Nanobody variants against a Micrococcaceae pyridoxamine 5'-phosphate oxidase family protein

The starting design was a 115-residue nanobody whose CDR loops lay across an acidic patch and a neighbouring helix of its target, a pyridoxamine 5'-phosphate oxidase family protein from Micrococcaceae. Every structure and outcome here was computed rather than measured.

Target: MSVEITDHMAKVLDEQLAFIATSSSDGAPNIGPKGSIGVLDDTALIYDETTGGQTLDNIQEGSQIVIAVVDRQWKNGYRFTGRAEILDAGDIFDQRVAARKARGKTPQICSVLIHLDDISTFRPV

Starting nanobody: EVQLVESGGGLVQAGESLRLSCAASGSTFGIYAMGWYRQPPGKQREGVAAIKSSGKTRYAESVKGRFAISKANAKNTVYLQMNSLRPEDTAVYYCKVTQAGINYWGQGTQVTVSS

Modelled complex:
């Protein structure tokens, strides 16, 4: 099934705190917030790993990624499910290094590109 | 990094037209989307029009049929043709470019429509 990130999804991602869920190879769940997750294109999201940690460890072990975000009005929420690609070189990585440098920040360890497999909505029951 | 140069704003009377332009320069490979937002006096910034690298366009309902967005691919430039302007179109207009999951914003250009 093809997925497409809509303008409303992009707006919610830009304005709201998103949470990323992963699991270890042993199945231990992990969830953490990410302050900004960017829309790379219609089918992919991207964020930066700056210090590493359990999320990056789980991704390196092959974890699926689930991202959840809810708007502040509690009207809409989205769940994005996908597979990670770690970028530590190339045009996309370099462009994000340059953007961080422009804000006075050191290069990220890697950028994580998330190839979306599914997008669903959160609805009150 | 992408640099943006906006132009075309000004003071016009209701019913007249203006054309805004926004040129992207610098490291422009992989620009995914370009578009326009506006901030009316005392209000929050709102989307006006956008064009994706595919050529797909989107418009705010309040400007459909009056505004047209287009791009010149060889120049990495997006244009907003604003026809039949109304006083409520008065705002600071901002160019927005999306590249590698990063939003870049112009400094804004004032559009003032007098009755």
């Amino acid at each position: 099934m093809s997925v497409e990130i809509t303008d409303h999804m992009a707006k919610v991602l830009d304005e709201q705190l998103a949470f990323i869920a992963t699991s270890s190879s042993d199945g231990a769940p992990n969830i953490g917030p990410k302050g900004s997750i960017g829309v790379l294109d219609d089918t992919a999201l991207i964020y930066d790993e700056t210090t590493g940690g359990q999320t990056l460890d789980n991704i390196q072990e092959g974890s699926q990624i689930v991202i959840a975000v809810v708007d502040r009005q509690w009207k809409n929420g989205y769940r994005f499910t996908g597979r990670a690609e770690i970028l530590d070189a190339g045009d996309i990585f370099d462009q994000r290094v340059a953007a961080r440098k422009a804000r006075g920040k050191t290069p990220q360890i890697c950028s994580v590109l998330i190839h979306l497999d599914d997008i669903s909505t959160f609805r009150p029951v | 990094e992408v640099q943006l140069v906006e132009s075309g704003g000004g003071l016009v009377q209701a019913g007249e037209s203006l054309r805004l332009s926004c040129a992207a320069s610098g490291s422009t490979f992989g620009i995914y989307a370009m578009g326009w937002y506006r901030q009316p006096p005392g209000k929050q910034r709102e989307g006006v029009a956008a064009i994706k690298s595919s050529g797909k366009t989107r418009y705010a309902e309040s400007v459909k049929g009056r505004f047209a967005i287009s791009k010149a691919n060889a120049k990495n430039t997006v244009y907003l043709q604003m026809n039949s302007l109304r006083p409520e179109d008065t705002a600071v207009y901002y160019c927005k470019v999306t590249q590698a999951g990063i939003n870049y914003w112009g400094q804004g250009t004032q559009v003032t429509v007098s009755s």

With each chain numbered sequentially, the binder's CDR2 residues Lys52, Lys56 and Arg58 formed salt bridges with target Asp42, Glu4 and Asp7, respectively. CDR1 reached both target Asp42 and the helix carrying Gln95 and Arg96, against which CDR3 also rested. This design was the first template, meaning the best design so far, on which each variant was built.

The first variant had valine in place of Gly101, a CDR3 residue that grazed target Gly38, Val39, Leu40, Ile46 and Arg96. Its predicted binding ranked far below the template's. No reliable pose emerged, perhaps because a branched side chain crowded the space between the target's strands and helix.

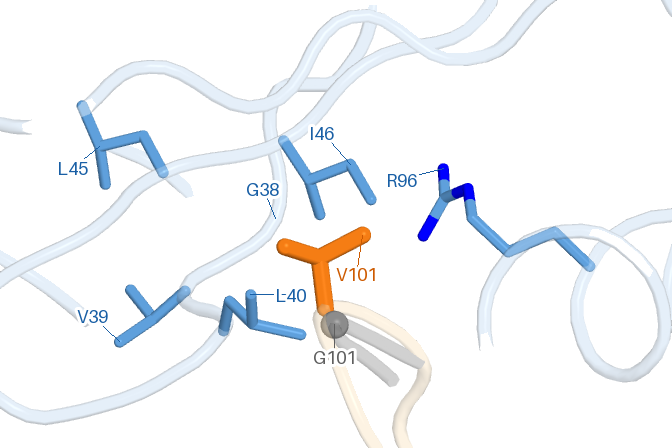
Valine (orange) in place of Gly101 (gray), overlaid on the template's pose, with target residues including Val39, Ile46 and Arg96 in blue. Each close-up shows one of several predicted models, with close polar atoms joined by dashes; only those that persist from model to model count as bonds in the text.

Next came aspartate in place of Ser27, which brushed target Gln95, and valine in place of Ile102, which lay against target Arg96. The pair was predicted to leave binding about the same. Asp27 still only brushed Gln95, while Val102 met target Ala99, possibly trading one nonpolar contact for another.

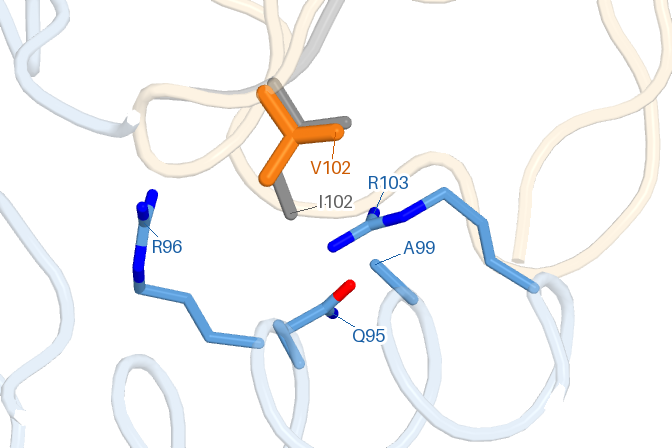
Valine in place of Ile102, near target Arg96 and Ala99.

Isoleucine was tried in place of Tyr32, which rested on target Asp41 and Asp42 and hydrogen-bonded to the latter's side chain and backbone. The modelled complex seemed more loosely bound. Its pose was uncertain, but isoleucine lacks the ring and hydroxyl that probably suited this polar surface.

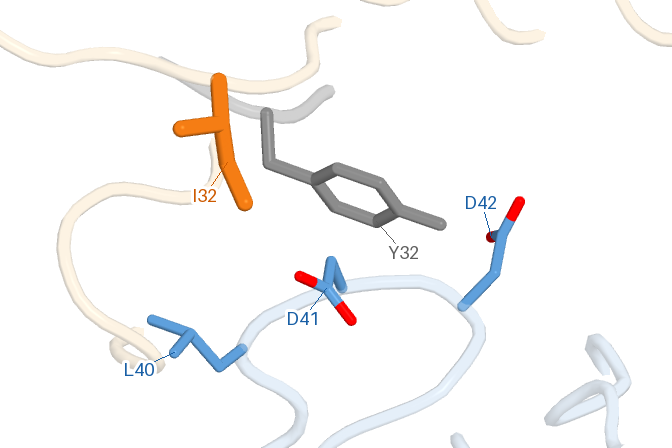
Isoleucine in place of Tyr32, near target Leu40, Asp41 and Asp42.

Alanine went in place of Ser27, at the edge of target Gln95. Predicted affinity was essentially unchanged. Ala27 made no lasting contact and binder Phe29 lost its backbone hydrogen bond to Gln95, but new packing of binder Tyr32 against target Leu40 and binder Lys52 against target Asp42 may have compensated.

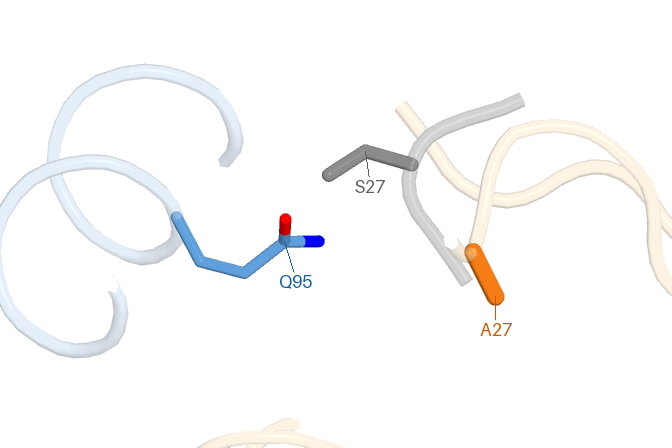
Alanine in place of Ser27, near target Gln95.

Another variant put proline in place of Tyr32, the partner of target Asp41 and Asp42, and leucine in place of Ile102, beside target Arg96. Binding was expected to diminish. The binder could not be placed reliably; losing the tyrosine's hydrogen bonds was a plausible cause, though neither replacement was tested alone.

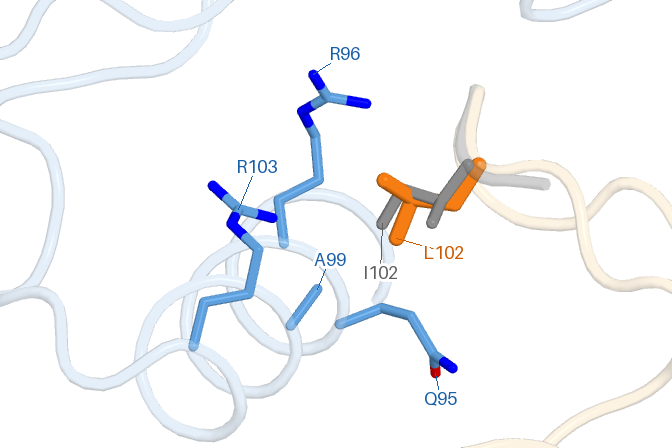
Leucine in place of Ile102, near target Arg96 and Ala99.

Glutamine was put in place of Gly101, which skimmed the target's strands and Arg96. This variant likely ranked far below the template in computed binding. It had no dependable pose, suggesting that a flexible polar side chain was also hard to accommodate.

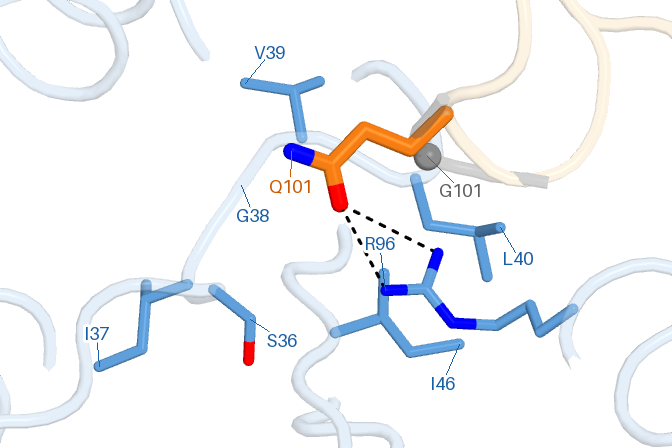
Glutamine in place of Gly101, near target Gly38, Val39 and Arg96.

Serine went in place of Phe29, which leaned on target Asp91 and hydrogen-bonded through its backbone to target Gln95. The replacement was predicted to make a better binder, and the variant became the template. Ser29 kept the backbone bond and added another hydrogen bond to Gln95, while binder Lys52 settled against target Asp42. A small hydroxyl group probably suited these polar neighbours better than a hydrophobic ring.

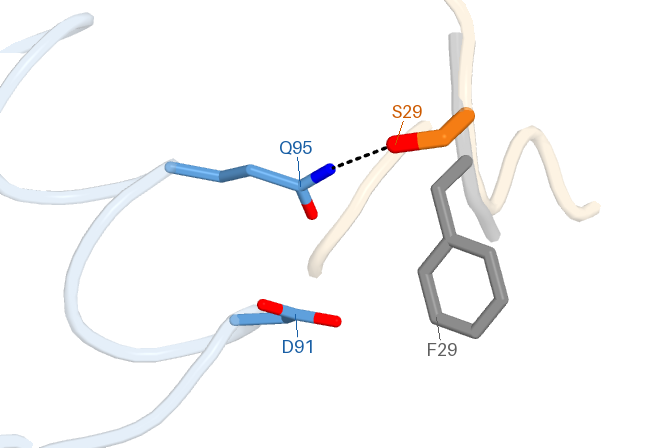
Serine in place of Phe29, near target Asp91 and Gln95.

On this template, valine was again tried in place of Gly101, still lightly touching the target's strands and Arg96. The computed complex seemed far more loosely bound. Again there was no trustworthy pose, so Ser29 apparently did nothing to relieve the presumed crowding.

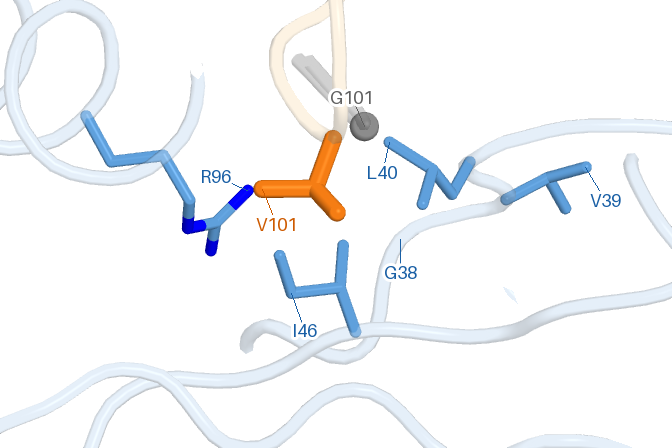
Valine in place of Gly101, overlaid on the template's pose near target Val39, Ile46 and Arg96.

Serines went in place of Lys56 and Arg58, the salt-bridge partners of target Glu4 and Asp7. Predicted affinity improved, and both serines joined the template. Ser56 had no regular partner, while Ser58 hydrogen-bonded to Asp7. These contacts did not explain the gain, although exposed salt bridges can contribute little once the cost of immobilizing and dehydrating long side chains is paid.

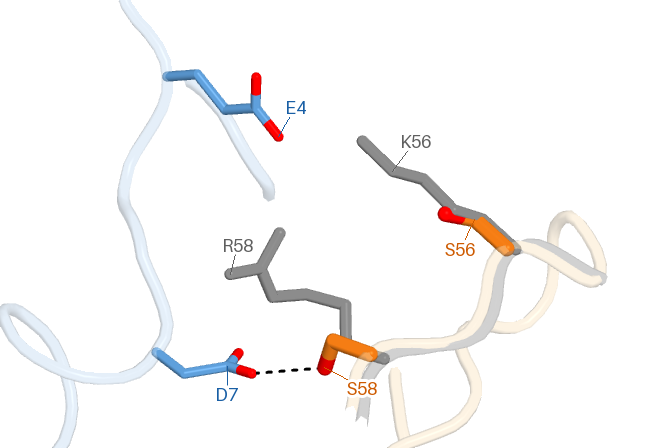
Serines in place of Lys56 and Arg58, near target Glu4 and Asp7.

Valine in place of Ala100 was combined with proline in place of Gly101. The alanine sat against target Ile92 and Gln95, its backbone hydrogen-bonded to target Arg96, and the glycine bordered the strands. Binding was expected to be greatly diminished. No clear pose was found; added bulk, proline's restricted backbone or both may have disrupted the loop's fit.

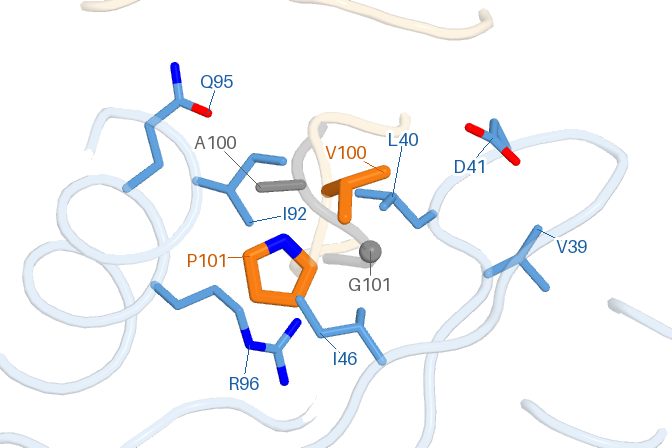
Valine and proline in place of Ala100 and Gly101, overlaid on the template's pose near target Leu40, Ile92 and Arg96.

Methionine went in place of Lys52, by then salt-bridged to target Glu4 and Asp42, and glutamate in place of Ile102, which lay on target Arg96 and Ala99. Predicted binding ranked far below the template's. Met52 only grazed target Asp7, and binder Glu1 lost contact with target Ala102. Glu102 retained the Ala99 contact and formed salt bridges with target Arg96 and Arg103, but came close to target Asp48. That repulsion, the lost lysine bridges or both probably outweighed the new pairings.

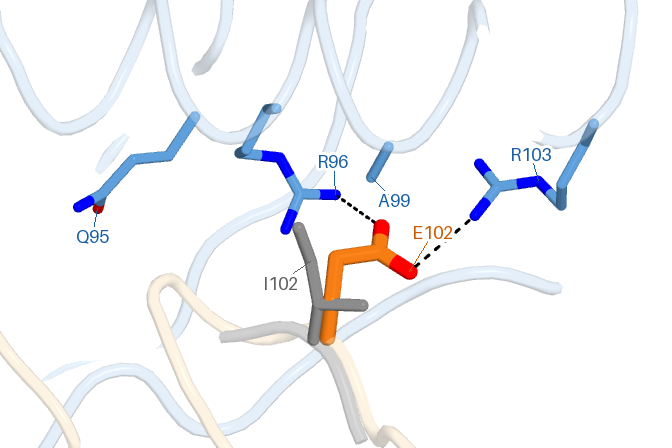
Glutamate in place of Ile102, near target Arg96, Ala99 and Arg103.

The next variant had glutamine in place of Ala100 and lysine in place of Ile102, which together lined the target helix from Ile92 to Ala99. It was predicted to be a far poorer binder than the template. Its pose was unresolved, but glutamine may have been too large, or lysine repelled by the helix's arginines.

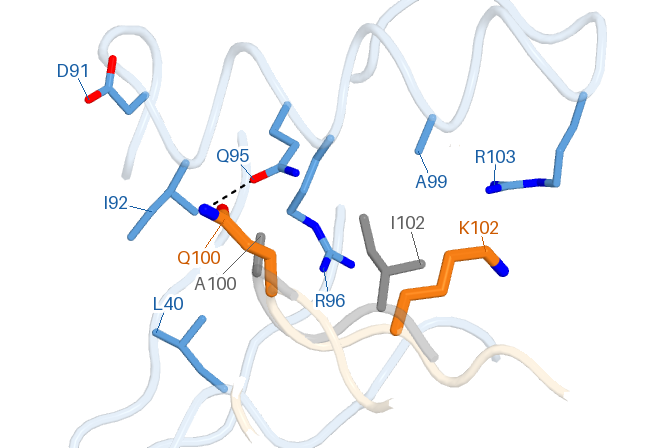
Glutamine and lysine in place of Ala100 and Ile102, near target Ile92, Arg96 and Arg103.

Asparagine was tried in place of Gly101, with its faint contacts to the target's strands and Arg96. The modelled complex seemed less tightly bound. Asn101 pressed against target Gly38 and Val39 and hydrogen-bonded to the Val39 backbone; binder Ser29 also gained a bond to target Asp91, and binder Ile102 reached target Gln95. However, binder Tyr32 lost its bond to the target Asp42 backbone, and binder Ala100 and Glu1 left target Ile92 and Ala102. Making room for the side chain apparently shifted the binder unfavorably.

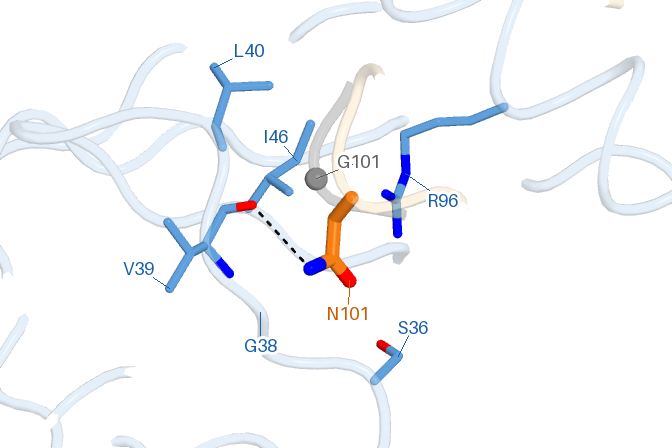
Asparagine in place of Gly101, near target Gly38 and Val39.

Alanine went in place of Ser58, which hydrogen-bonded to target Asp7. Computed affinity stayed about the same, and the template kept serine. Ala58 scarcely reached Asp7, suggesting that the bond contributed little.

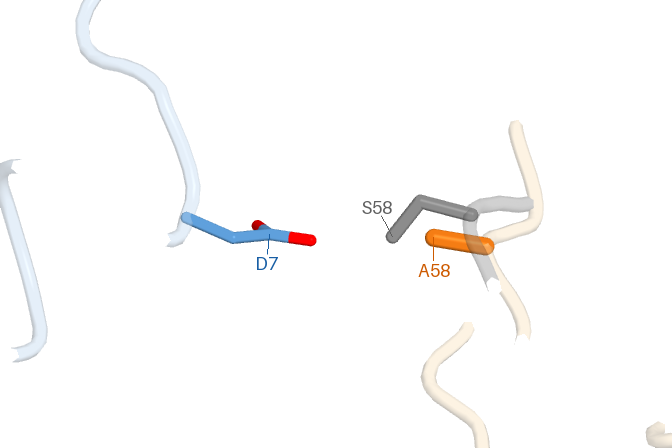
Alanine in place of Ser58, near target Asp7.

Asparagine in place of Gly30 was paired with lysine in place of Ala33, where neither CDR1 residue had held a consistent target contact. Binding was expected to improve, and both replacements were kept. Asn30 rested on target Ile92 and hydrogen-bonded to target Gln95, while Lys33 formed a salt bridge with target Asp7. Binder Ser27 gained a hydrogen bond to Gln95 and binder Lys96 a salt bridge with target Asp14. Together these probably outweighed binder Glu1 leaving target Ala102 and binder Tyr32 losing its bond to the target Asp42 backbone.

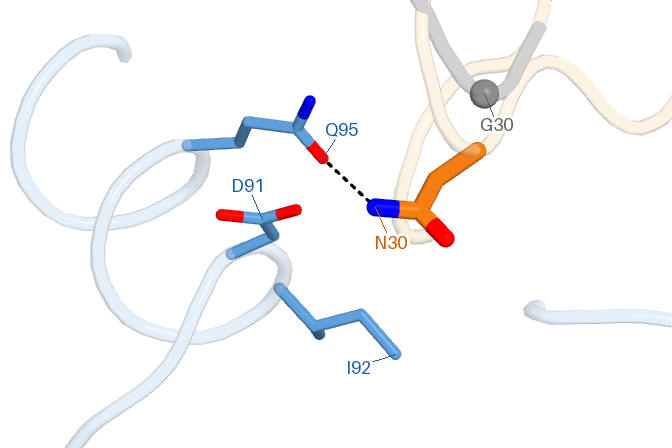
Asparagine in place of Gly30, near target Ile92 and Gln95.

Arginine then went in place of Lys33, the partner of target Asp7, with tyrosine in place of Gly101, beside the target's strands. Predicted binding ranked far below the template's. No reliable pose emerged. Crowding by tyrosine would fit the other replacements at 101, though arginine's share could not be separated.

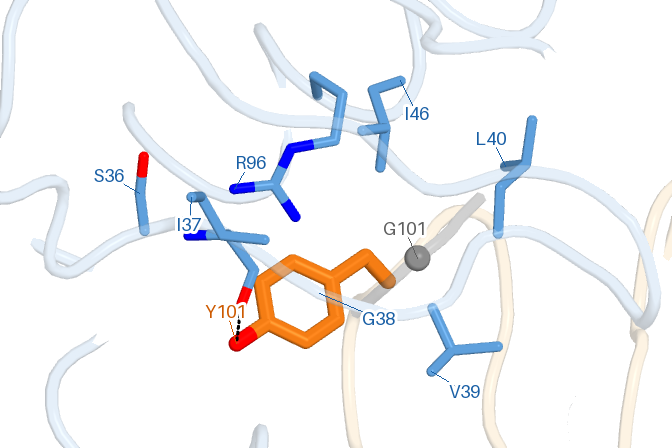
Tyrosine in place of Gly101, near target Val39, Ile46 and Arg96.

The best design overall carried Ser29, Asn30, Lys33, Ser56 and Ser58. It had a confidently modelled interface and was predicted to bind far better than the start.

Final nanobody: EVQLVESGGGLVQAGESLRLSCAASGSTSNIYKMGWYRQPPGKQREGVAAIKSSGSTSYAESVKGRFAISKANAKNTVYLQMNSLRPEDTAVYYCKVTQAGINYWGQGTQVTVSS

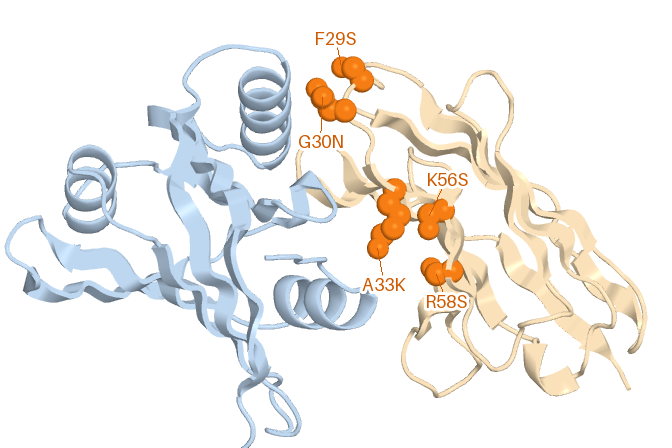
The final complex, with the target pale blue, the binder pale orange and side chains that differ from the start as orange spheres.

Overall, the predictions favored compact polar side chains at binder positions 29 and 30, around target Gln95, and tyrosine at 32, against target residues 39 to 42. Binder lysines at 33, 52 and 96 complemented the target's Asp7, Glu4, Asp42 and Asp14, whereas small neutral residues served at binder positions 56 and 58, and position 27 was tolerant. In CDR3, they favored a small Ala100 and a nonpolar residue such as isoleucine or valine at 102, along the target helix. Charge at 102, bulk at 100 and loss of Lys52 looked best avoided, though each was tried only alongside another replacement. The clearest preference was for glycine at binder position 101, where every variant bearing a side chain was predicted to bind more weakly.